User: The archaeal protein XseB poses a mixed chemical problem: an acidic N-terminal loop lies beside helices where charged and hydrophobic side chains mingle. How can an antibody Fv suit both?

The target sequence: MMEADEMTFEESLRTLEQLVNELEMGNLELDRALEIYERAIALRDHCRKILDECDRRVRKMIETSEGIKKEDLIID

The starting Fv: VH: EVQLVESGGGLVQPGGSLRLSCAASGFTLSKTAIHWVRQAPGKGLEWVASISVDRGRQSYADSVKGRFTISADTSKNTAYLQMNSLRAEDTAVYYCAREVGFALGYWGQGTLVTVSS VL: DIQMTQSPSSLSASVGDRVTITCRASQSIIDFLAWYQQKPGKAPKLLIYSADSLRSGVPSRFSGSRSGTDFTLTISSLQPEDFATYYCQQGYWRTGTFGQGTKVEIK

Predicted starting complex, target first:
């Protein structure tokens, strides 16, 4: 489950990049590294949800546009 | 709508026990972290405990470790704080809160716990 | 433990004033800092998360900033409904430490 709920994609990505940088520095105690890793996974999953929702909305817009065009041709 | 409703507060003697409930609605409790935060009369906020059901994690403030237990019943969409060996300094309003954006975005109204001899 | 040192502990201000509240973390917390508003008898309300991200529905007169381990909450033009106590909280480490609070009072 996501603790990143309500964050924008850009906010989430920015924060994720910062967390990855912390992990790559390699100077963290194990407990802290695990906490950062878990937060990074939550942010990744949140970003994925946003992308999936965007894809679904684009597909719906295309379907609606195609339906409107077909209806206009039939009526006229 | 997201709602958190605390219950179970009351007057208890030192050394006694209480169990607080946090009934959640408008979201699935197992998919988020739930926190307990307390506030003694006239004082600031103090974080007490948290649970993340999906991660299987519980965390506690040092002041309550070994005495308090946070848990969740996902079938009832409810979190609990079992408080044992209560002390006068545990007197506070206890809030449950849902984590959002790594902060506490939704709060209940609070339930008062008074520990007095 | 990460300690959050909040200042001032109280301040008096007038409607229309610019108000600045500071919170310092005892070690790096990256951007994991939140600001809350609390009115007497009410639960706290989240204003800002991730140091500078304004929560949906919070007026734009509220803003947050970070410089290293120093974090600032600013109210650009204080309104009557802004007289309250404000808290910072780190969300970096799972123990969730709060600052001691800043009471903003009417002058």
């Amino acid at each position: 489950m996501m603790e990143a709920d309500e964050m924008t994609f850009e906010e989430s990505l920015r924060t994720l990049e910062q967390l990855v940088n912390e992990l790559e520095m390699g100077n963290l105690e194990l407990d802290r590294a695990l906490e950062i890793y878990e937060r990074a996974i939550a942010l990744r999953d949140h970003c994925r949800k946003i992308l999936d929702e965007c894809d679904r909305r684009v597909r719906k817009m295309i379907e609606t546009s195609e339906g409107i065009k077909k209806e206009d041709l039939i009526i006229d | 709508e997201v709602q958190l409703v605390e219950s179970g507060g009351g007057l208890v003697q030192p050394g006694g026990s209480l169990r607080l409930s946090c009934a959640a609605s408008g979201f699935t409790l197992s998919k988020t972290a739930i926190h307990w935060v307390r506030q003694a009369p006239g004082k600031g906020l103090e974080w007490v405990a948290s649970i993340s059901v999906d991660r299987g994690r519980q965390s506690y403030a040092d002041s309550v470790k070994g005495r308090f237990t946070i848990s969740a019943d996902t079938s009832k969409n409810t979190a609990y704080l079992q408080m044992n060996s209560l002390r006068a300094e545990d007197t506070a309003v206890y809030y449950c809160a849902r984590e959002v954006g790594f902060a506490l975005g939704y709060w209940g109204q609070g339930t008062l716990v008074t520990v007095s001899s | 433990d990460i300690q959050m040192t909040q200042s001032p502990s109280s301040l008096s201000a007038s409607v229309g004033d610019r108000v600045t509240i500071t919170c310092r973390a005892s070690q790096s917390i990256i951007d994991f800092l939140a600001w809350y508003q609390q009115k007497p008898g009410k639960a706290p309300k989240l204003l800002i998360y991730s140091a500078d991200s304004l929560r949906s529905g919070v007026p734009s007169r509220f803003s947050g900033s970070r410089s290293g381990t120093d974090f600032t909450l600013t109210i650009s033009s204080l309104q009557p409904e802004d007289f309250a106590t404000y808290y910072c909280q780190q969300g970096y480490w799972r123990t969730g430490t709060f600052g001691q609070g800043t009471k903003v009072e009417i002058k």

Advisor: It needs to cover nonpolar surface while leaving the charges access to partners or water. Every structure and binding effect discussed here is predicted, not measured. Numbering is sequential along each chain, and each design is compared with the parent, meaning the best design so far.

User: Light Ile30 rests against target Gln18 and Glu22, and light Arg55 forms a salt bridge with target Glu6. What comes of swapping isoleucine 30 to serine and arginine 55 to tyrosine?

Advisor: A predicted loss. The complex cannot be modelled reliably, so new contacts are unknown. Giving up either nonpolar surface or a charge pair could be responsible.

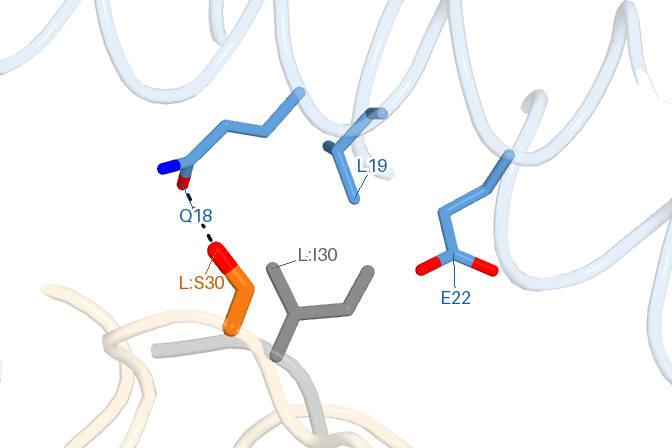
Light isoleucine 30 to serine, with the old side chain gray, the new one orange, and target Gln18, Leu19 and Glu22 blue. Here and below, any dashes link polar atoms that lie close in one sampled model; the text counts only contacts that most of the models share.

User: Heavy Phe102 touches target Glu3, Ala4, Met7, Arg39 and Leu43. What about phenylalanine 102 to methionine, with light isoleucine 30 to glutamate and light arginine 55 to isoleucine?

Advisor: That design is inferior by the score, and its placement is uncertain. It removes an aromatic ring and a salt bridge and may put an acid near target Glu22, but these effects cannot be separated.

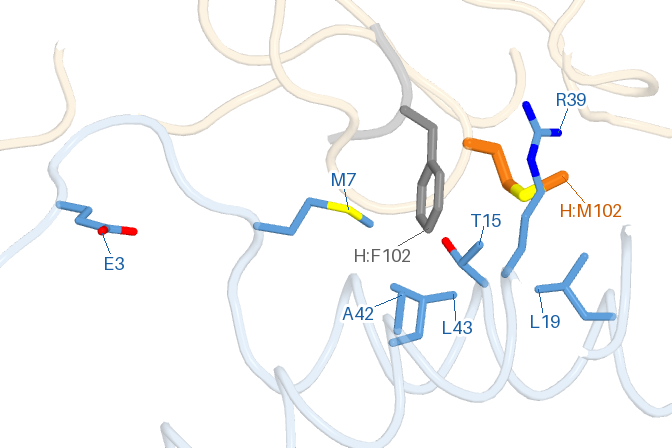
Heavy phenylalanine 102 to methionine, amid target Glu3, Met7, Arg39 and Leu43.

User: And heavy phenylalanine 102 to aspartate alone, at that same patch?

Advisor: It comes out behind in the prediction, again without a dependable structure. A short, charged side chain probably cannot replace a ring against target Met7 and Leu43.

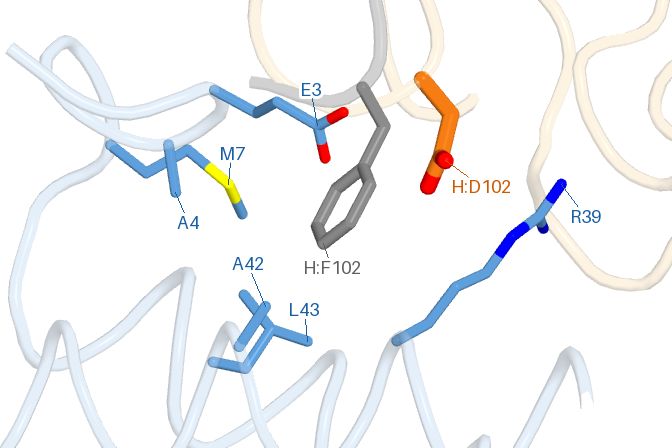
Heavy phenylalanine 102 to aspartate, near target Glu3, Met7, Arg39 and Leu43.

User: Heavy Ser52 grazes target Glu3. Light Tyr92 lies against target Arg32 and Ile36, and its backbone hydrogen-bonds to target Arg39. How do serine 52 to glutamate and tyrosine 92 to tryptophan fare?

Advisor: They give a predicted loss, so the starting Fv remains the parent. No trustworthy arrangement emerges, leaving repulsion from target Glu3 and crowding by the larger ring as conjectures.

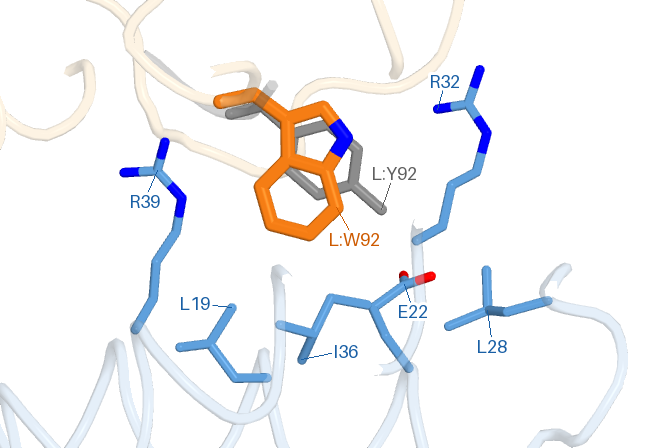
Light tyrosine 92 to tryptophan, beside target Arg32, Ile36 and Arg39.

User: Heavy Thr32 only brushes target Met2, while light Ile30 meets target Gln18 and Glu22. What about threonine 32 to valine with isoleucine 30 to leucine?

Advisor: This design comes out ahead in the prediction and becomes the parent. Heavy Val32 settles against target Met2 and light Leu30 against target Gln18, although heavy Glu99 stops packing against target Glu3. Replacing a hydroxyl with a methyl plausibly suits methionine, but neither swap can take sole credit.

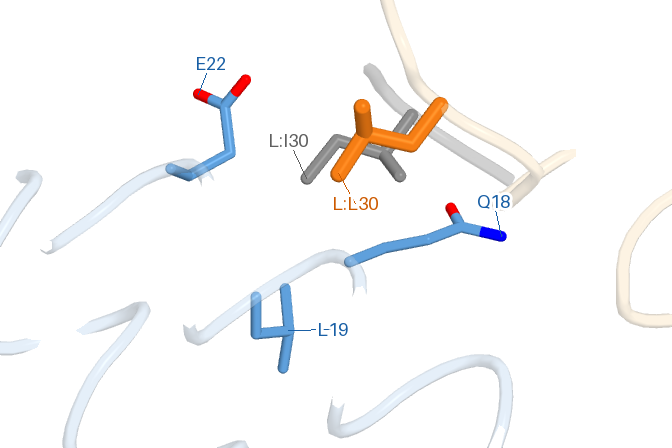
Light isoleucine 30 to leucine, facing target Gln18, Leu19 and Glu22.

User: Heavy Arg55 now contacts target Met1, makes salt bridges to target Glu3 and Glu38, and hydrogen-bonds to the latter's backbone. What does arginine 55 to tyrosine do?

Advisor: By the score, it is inferior. Tyrosine keeps only packing against target Glu38. Light Arg94 gains a salt bridge to that glutamate, but a neutral ring seems a poor substitute for a cation between two acids.

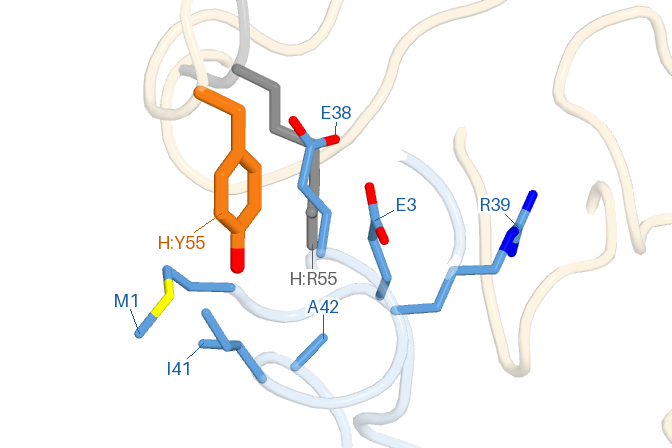
Heavy arginine 55 to tyrosine, near target Met1, Glu3 and Glu38.

User: Heavy Gly101 makes backbone hydrogen bonds with target Glu3 and Asp5, and light Asp52 pairs with target Arg14. How about glycine 101 to phenylalanine with aspartate 52 to glutamine?

Advisor: The prediction puts it behind the parent. The ring meets target Asp5, Glu6 and Met7, but both backbone bonds disappear, and the glutamine finds no lasting partner. Heavy Lys31 and Arg55 also lose contacts with the target's N-terminus. The ring may displace that loop, though the missing charge pair could matter too.

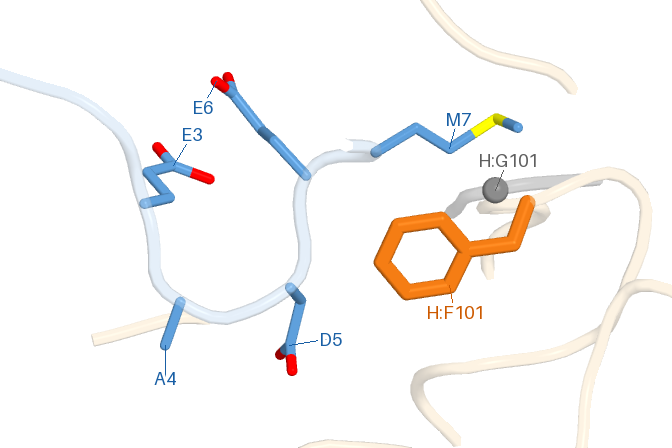
Heavy glycine 101 to phenylalanine, along target Glu3 through Met7.

User: What about heavy glycine 101 to alanine, with the same backbone bonds at stake?

Advisor: A predicted gain, making this the parent. Both bonds survive and the methyl reaches target Met7, although light Arg94 loses its salt bridge to target Glu35. Alanine appears small enough to add packing without disturbing the paired backbones.

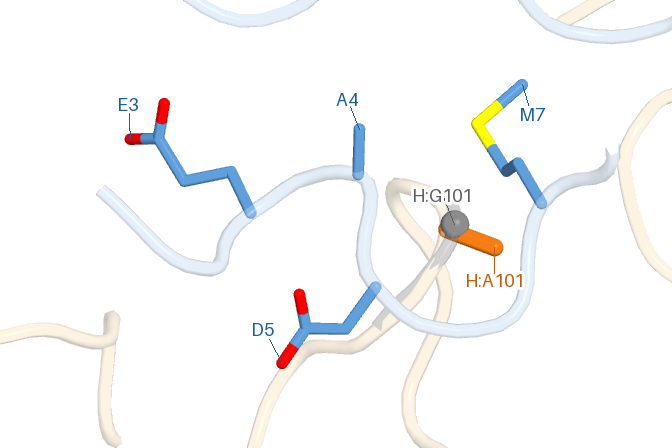
Heavy glycine 101 to alanine, beside target Glu3, Asp5 and Met7.

User: Heavy Lys31 leans on target Met2 and shares a backbone hydrogen bond with it, while heavy Glu99 now has no consistent partner. What follows from lysine 31 to aspartate and glutamate 99 to serine?

Advisor: The design is about level by the score, so the parent stays. Aspartate keeps both interactions, which presumably need no particular charge, and serine merely skims target Glu3.

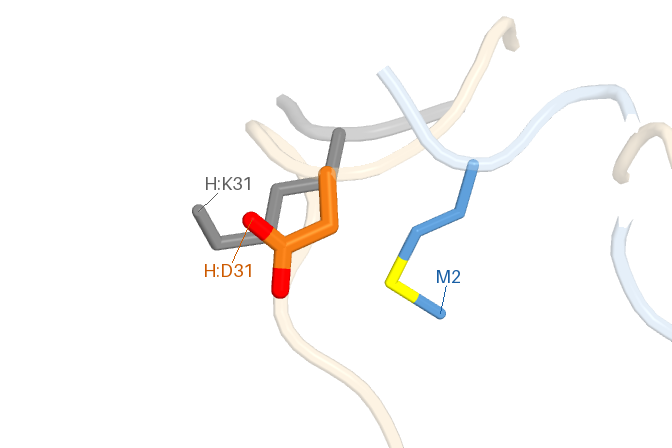
Heavy lysine 31 to aspartate, next to target Met2.

User: Suppose heavy lysine 31 to aspartate comes with heavy alanine 33 to serine and heavy arginine 55 to tyrosine. The alanine has no regular contact, and the arginine engages target Met1, Glu3 and Glu38.

Advisor: That combination brings a predicted loss. Neither aspartate nor serine holds a target contact, and tyrosine touches only target Glu38. Losing the arginine's salt bridges is a likely cause, given how that swap fares alone.

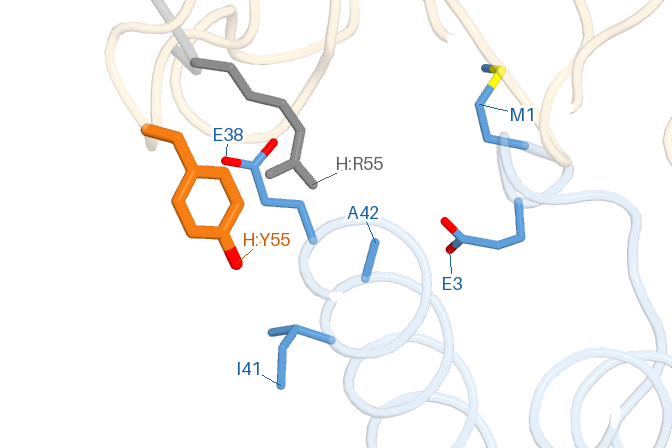
Heavy arginine 55 to tyrosine, with target Met1, Glu3 and Glu38.

User: And heavy lysine 31 to aspartate by itself, at target Met2?

Advisor: The prediction is essentially unchanged, and the parent keeps lysine. The packing and backbone bond persist, and light Arg94 regains its bridge to target Glu35. Charge at heavy position 31 seems to matter little.

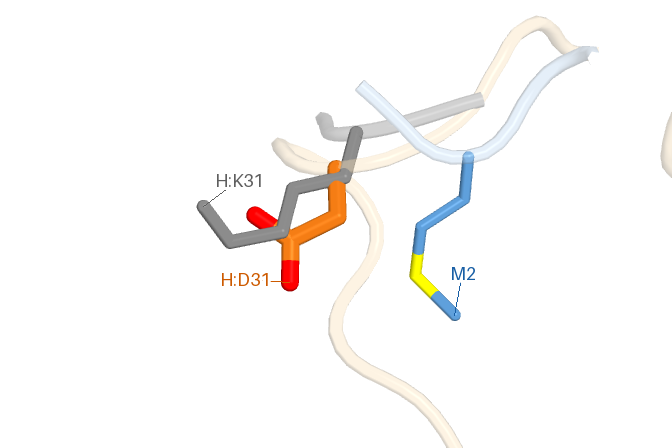
Heavy lysine 31 to aspartate, shown against target Met2.

User: In the parent, light Leu30 sits against target Glu22. What about leucine 30 to tyrosine?

Advisor: It is inferior by the score. Tyrosine keeps that contact and adds a hydrogen bond to the glutamate. Elsewhere, heavy Asp54 and Arg55 lose packing against target Met1 and Glu38 respectively, and light Tyr49 loses its bond to the backbone of target Glu6. The larger ring may shift the whole fit.

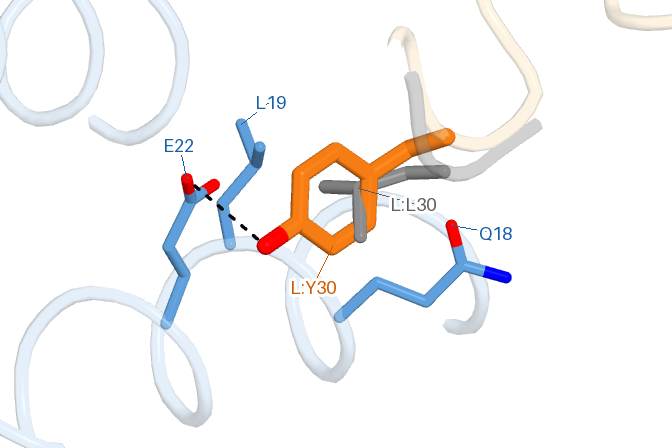
Light leucine 30 to tyrosine, facing target Gln18, Leu19 and Glu22.

User: Heavy Ala101 bonds to the backbone of target Glu3 and Asp5 and touches target Met7. How does alanine 101 to tyrosine fare?

Advisor: It comes out far behind in the prediction. Tyrosine makes hydrogen bonds and packing contacts along target Ala4 through Met7, but the original backbone pairing goes, as does the salt bridge from heavy Arg98 to target Asp5. As with phenylalanine here, bulk probably forces the loop into a less favorable arrangement.

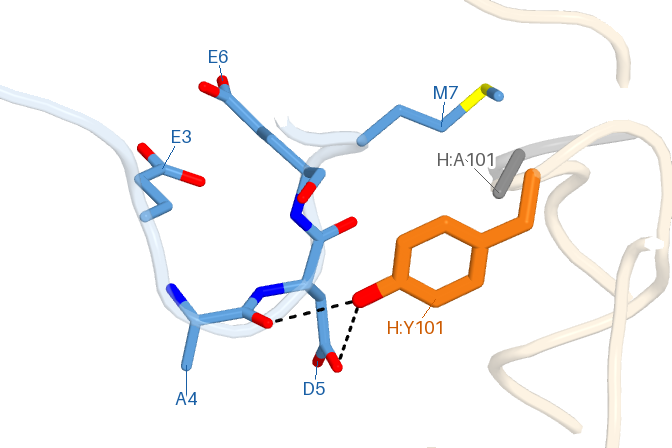
Heavy alanine 101 to tyrosine, along target Glu3 through Met7.

User: Heavy Val100 touches target Glu6, heavy Phe102 covers target Met7, Arg39 and Leu43, and light Asp52 pairs with target Arg14. What about valine 100 to alanine, phenylalanine 102 to tryptophan and aspartate 52 to arginine?

Advisor: This design is superior by the score and becomes the parent. Tryptophan covers the same residues plus target Glu3, while the new alanine hardly reaches the target. Heavy Arg98 and Ala101 lose their bonds to target Asp5, and light Arg52 sits near the like charge of target Arg14. The broader ring may outweigh these apparent costs, but this design alone cannot show that.

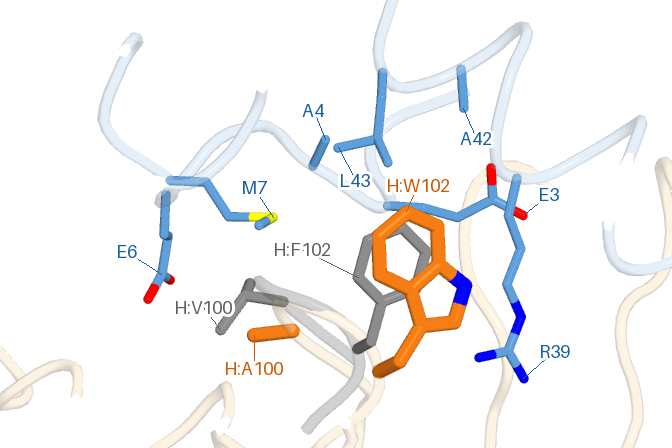
Heavy phenylalanine 102 to tryptophan and valine 100 to alanine, near target Glu3, Glu6, Met7, Arg39 and Leu43.

User: With heavy Trp102 on target Glu3, Met7, Arg39 and Leu43, what does tryptophan 102 to phenylalanine do by itself?

Advisor: The reversal is a predicted loss. Phenylalanine touches those residues as well as target Met1, Met2 and Ala4, but heavy Lys31 lets go of target Met2, and heavy Asp54 of target Met1. Tryptophan is therefore favored in this background, perhaps because it fills the patch while supporting a better arrangement of the N-terminus.

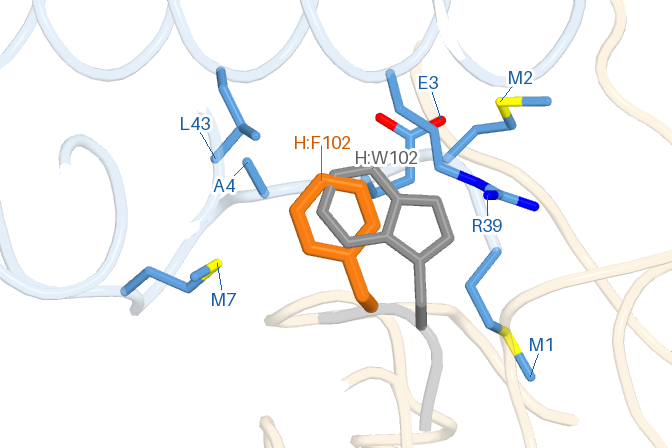
Heavy tryptophan 102 to phenylalanine, amid target Met1 through Ala4, Met7, Arg39 and Leu43.

User: Which design is best overall?

Advisor: The current parent, which is far superior to the start by the score and has a confidently predicted interface. It carries heavy Val32, Ala100, Ala101 and Trp102, with light Leu30 and Arg52.

Its sequence: VH: EVQLVESGGGLVQPGGSLRLSCAASGFTLSKVAIHWVRQAPGKGLEWVASISVDRGRQSYADSVKGRFTISADTSKNTAYLQMNSLRAEDTAVYYCAREAAWALGYWGQGTLVTVSS VL: DIQMTQSPSSLSASVGDRVTITCRASQSILDFLAWYQQKPGKAPKLLIYSARSLRSGVPSRFSGSRSGTDFTLTISSLQPEDFATYYCQQGYWRTGTFGQGTKVEIK

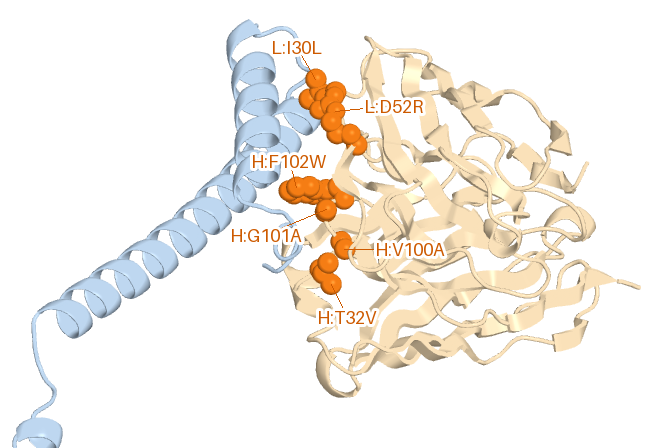
The final complex, with the target pale blue, the binder pale orange, and side chains that differ from the start as orange spheres.

User: So what does this target want from a binder?

Advisor: The predictions favor a large aromatic at heavy 102, preferably tryptophan, against target Met7, Arg39 and Leu43. Beside it they favor alanine at heavy 101, small enough to pair with the loop's backbone, and at heavy 55 an arginine facing the target's acids.

On the light chain, the best model has leucine at position 30 and the rings of Phe32, Tyr49, Tyr92 and Trp93 against the helices. Light Arg55 and Arg94 pair with target Glu6 and Glu35. Most of these contacts are never tested singly, and neither heavy Val32, heavy Ala100 nor light Arg52 is shown to help by itself.

Heavy 31 and 99 appear tolerant. The predictions disfavor aspartate at heavy 102 and bulky rings at heavy 101, heavy 55 or light 30, even where such a ring adds contacts of its own.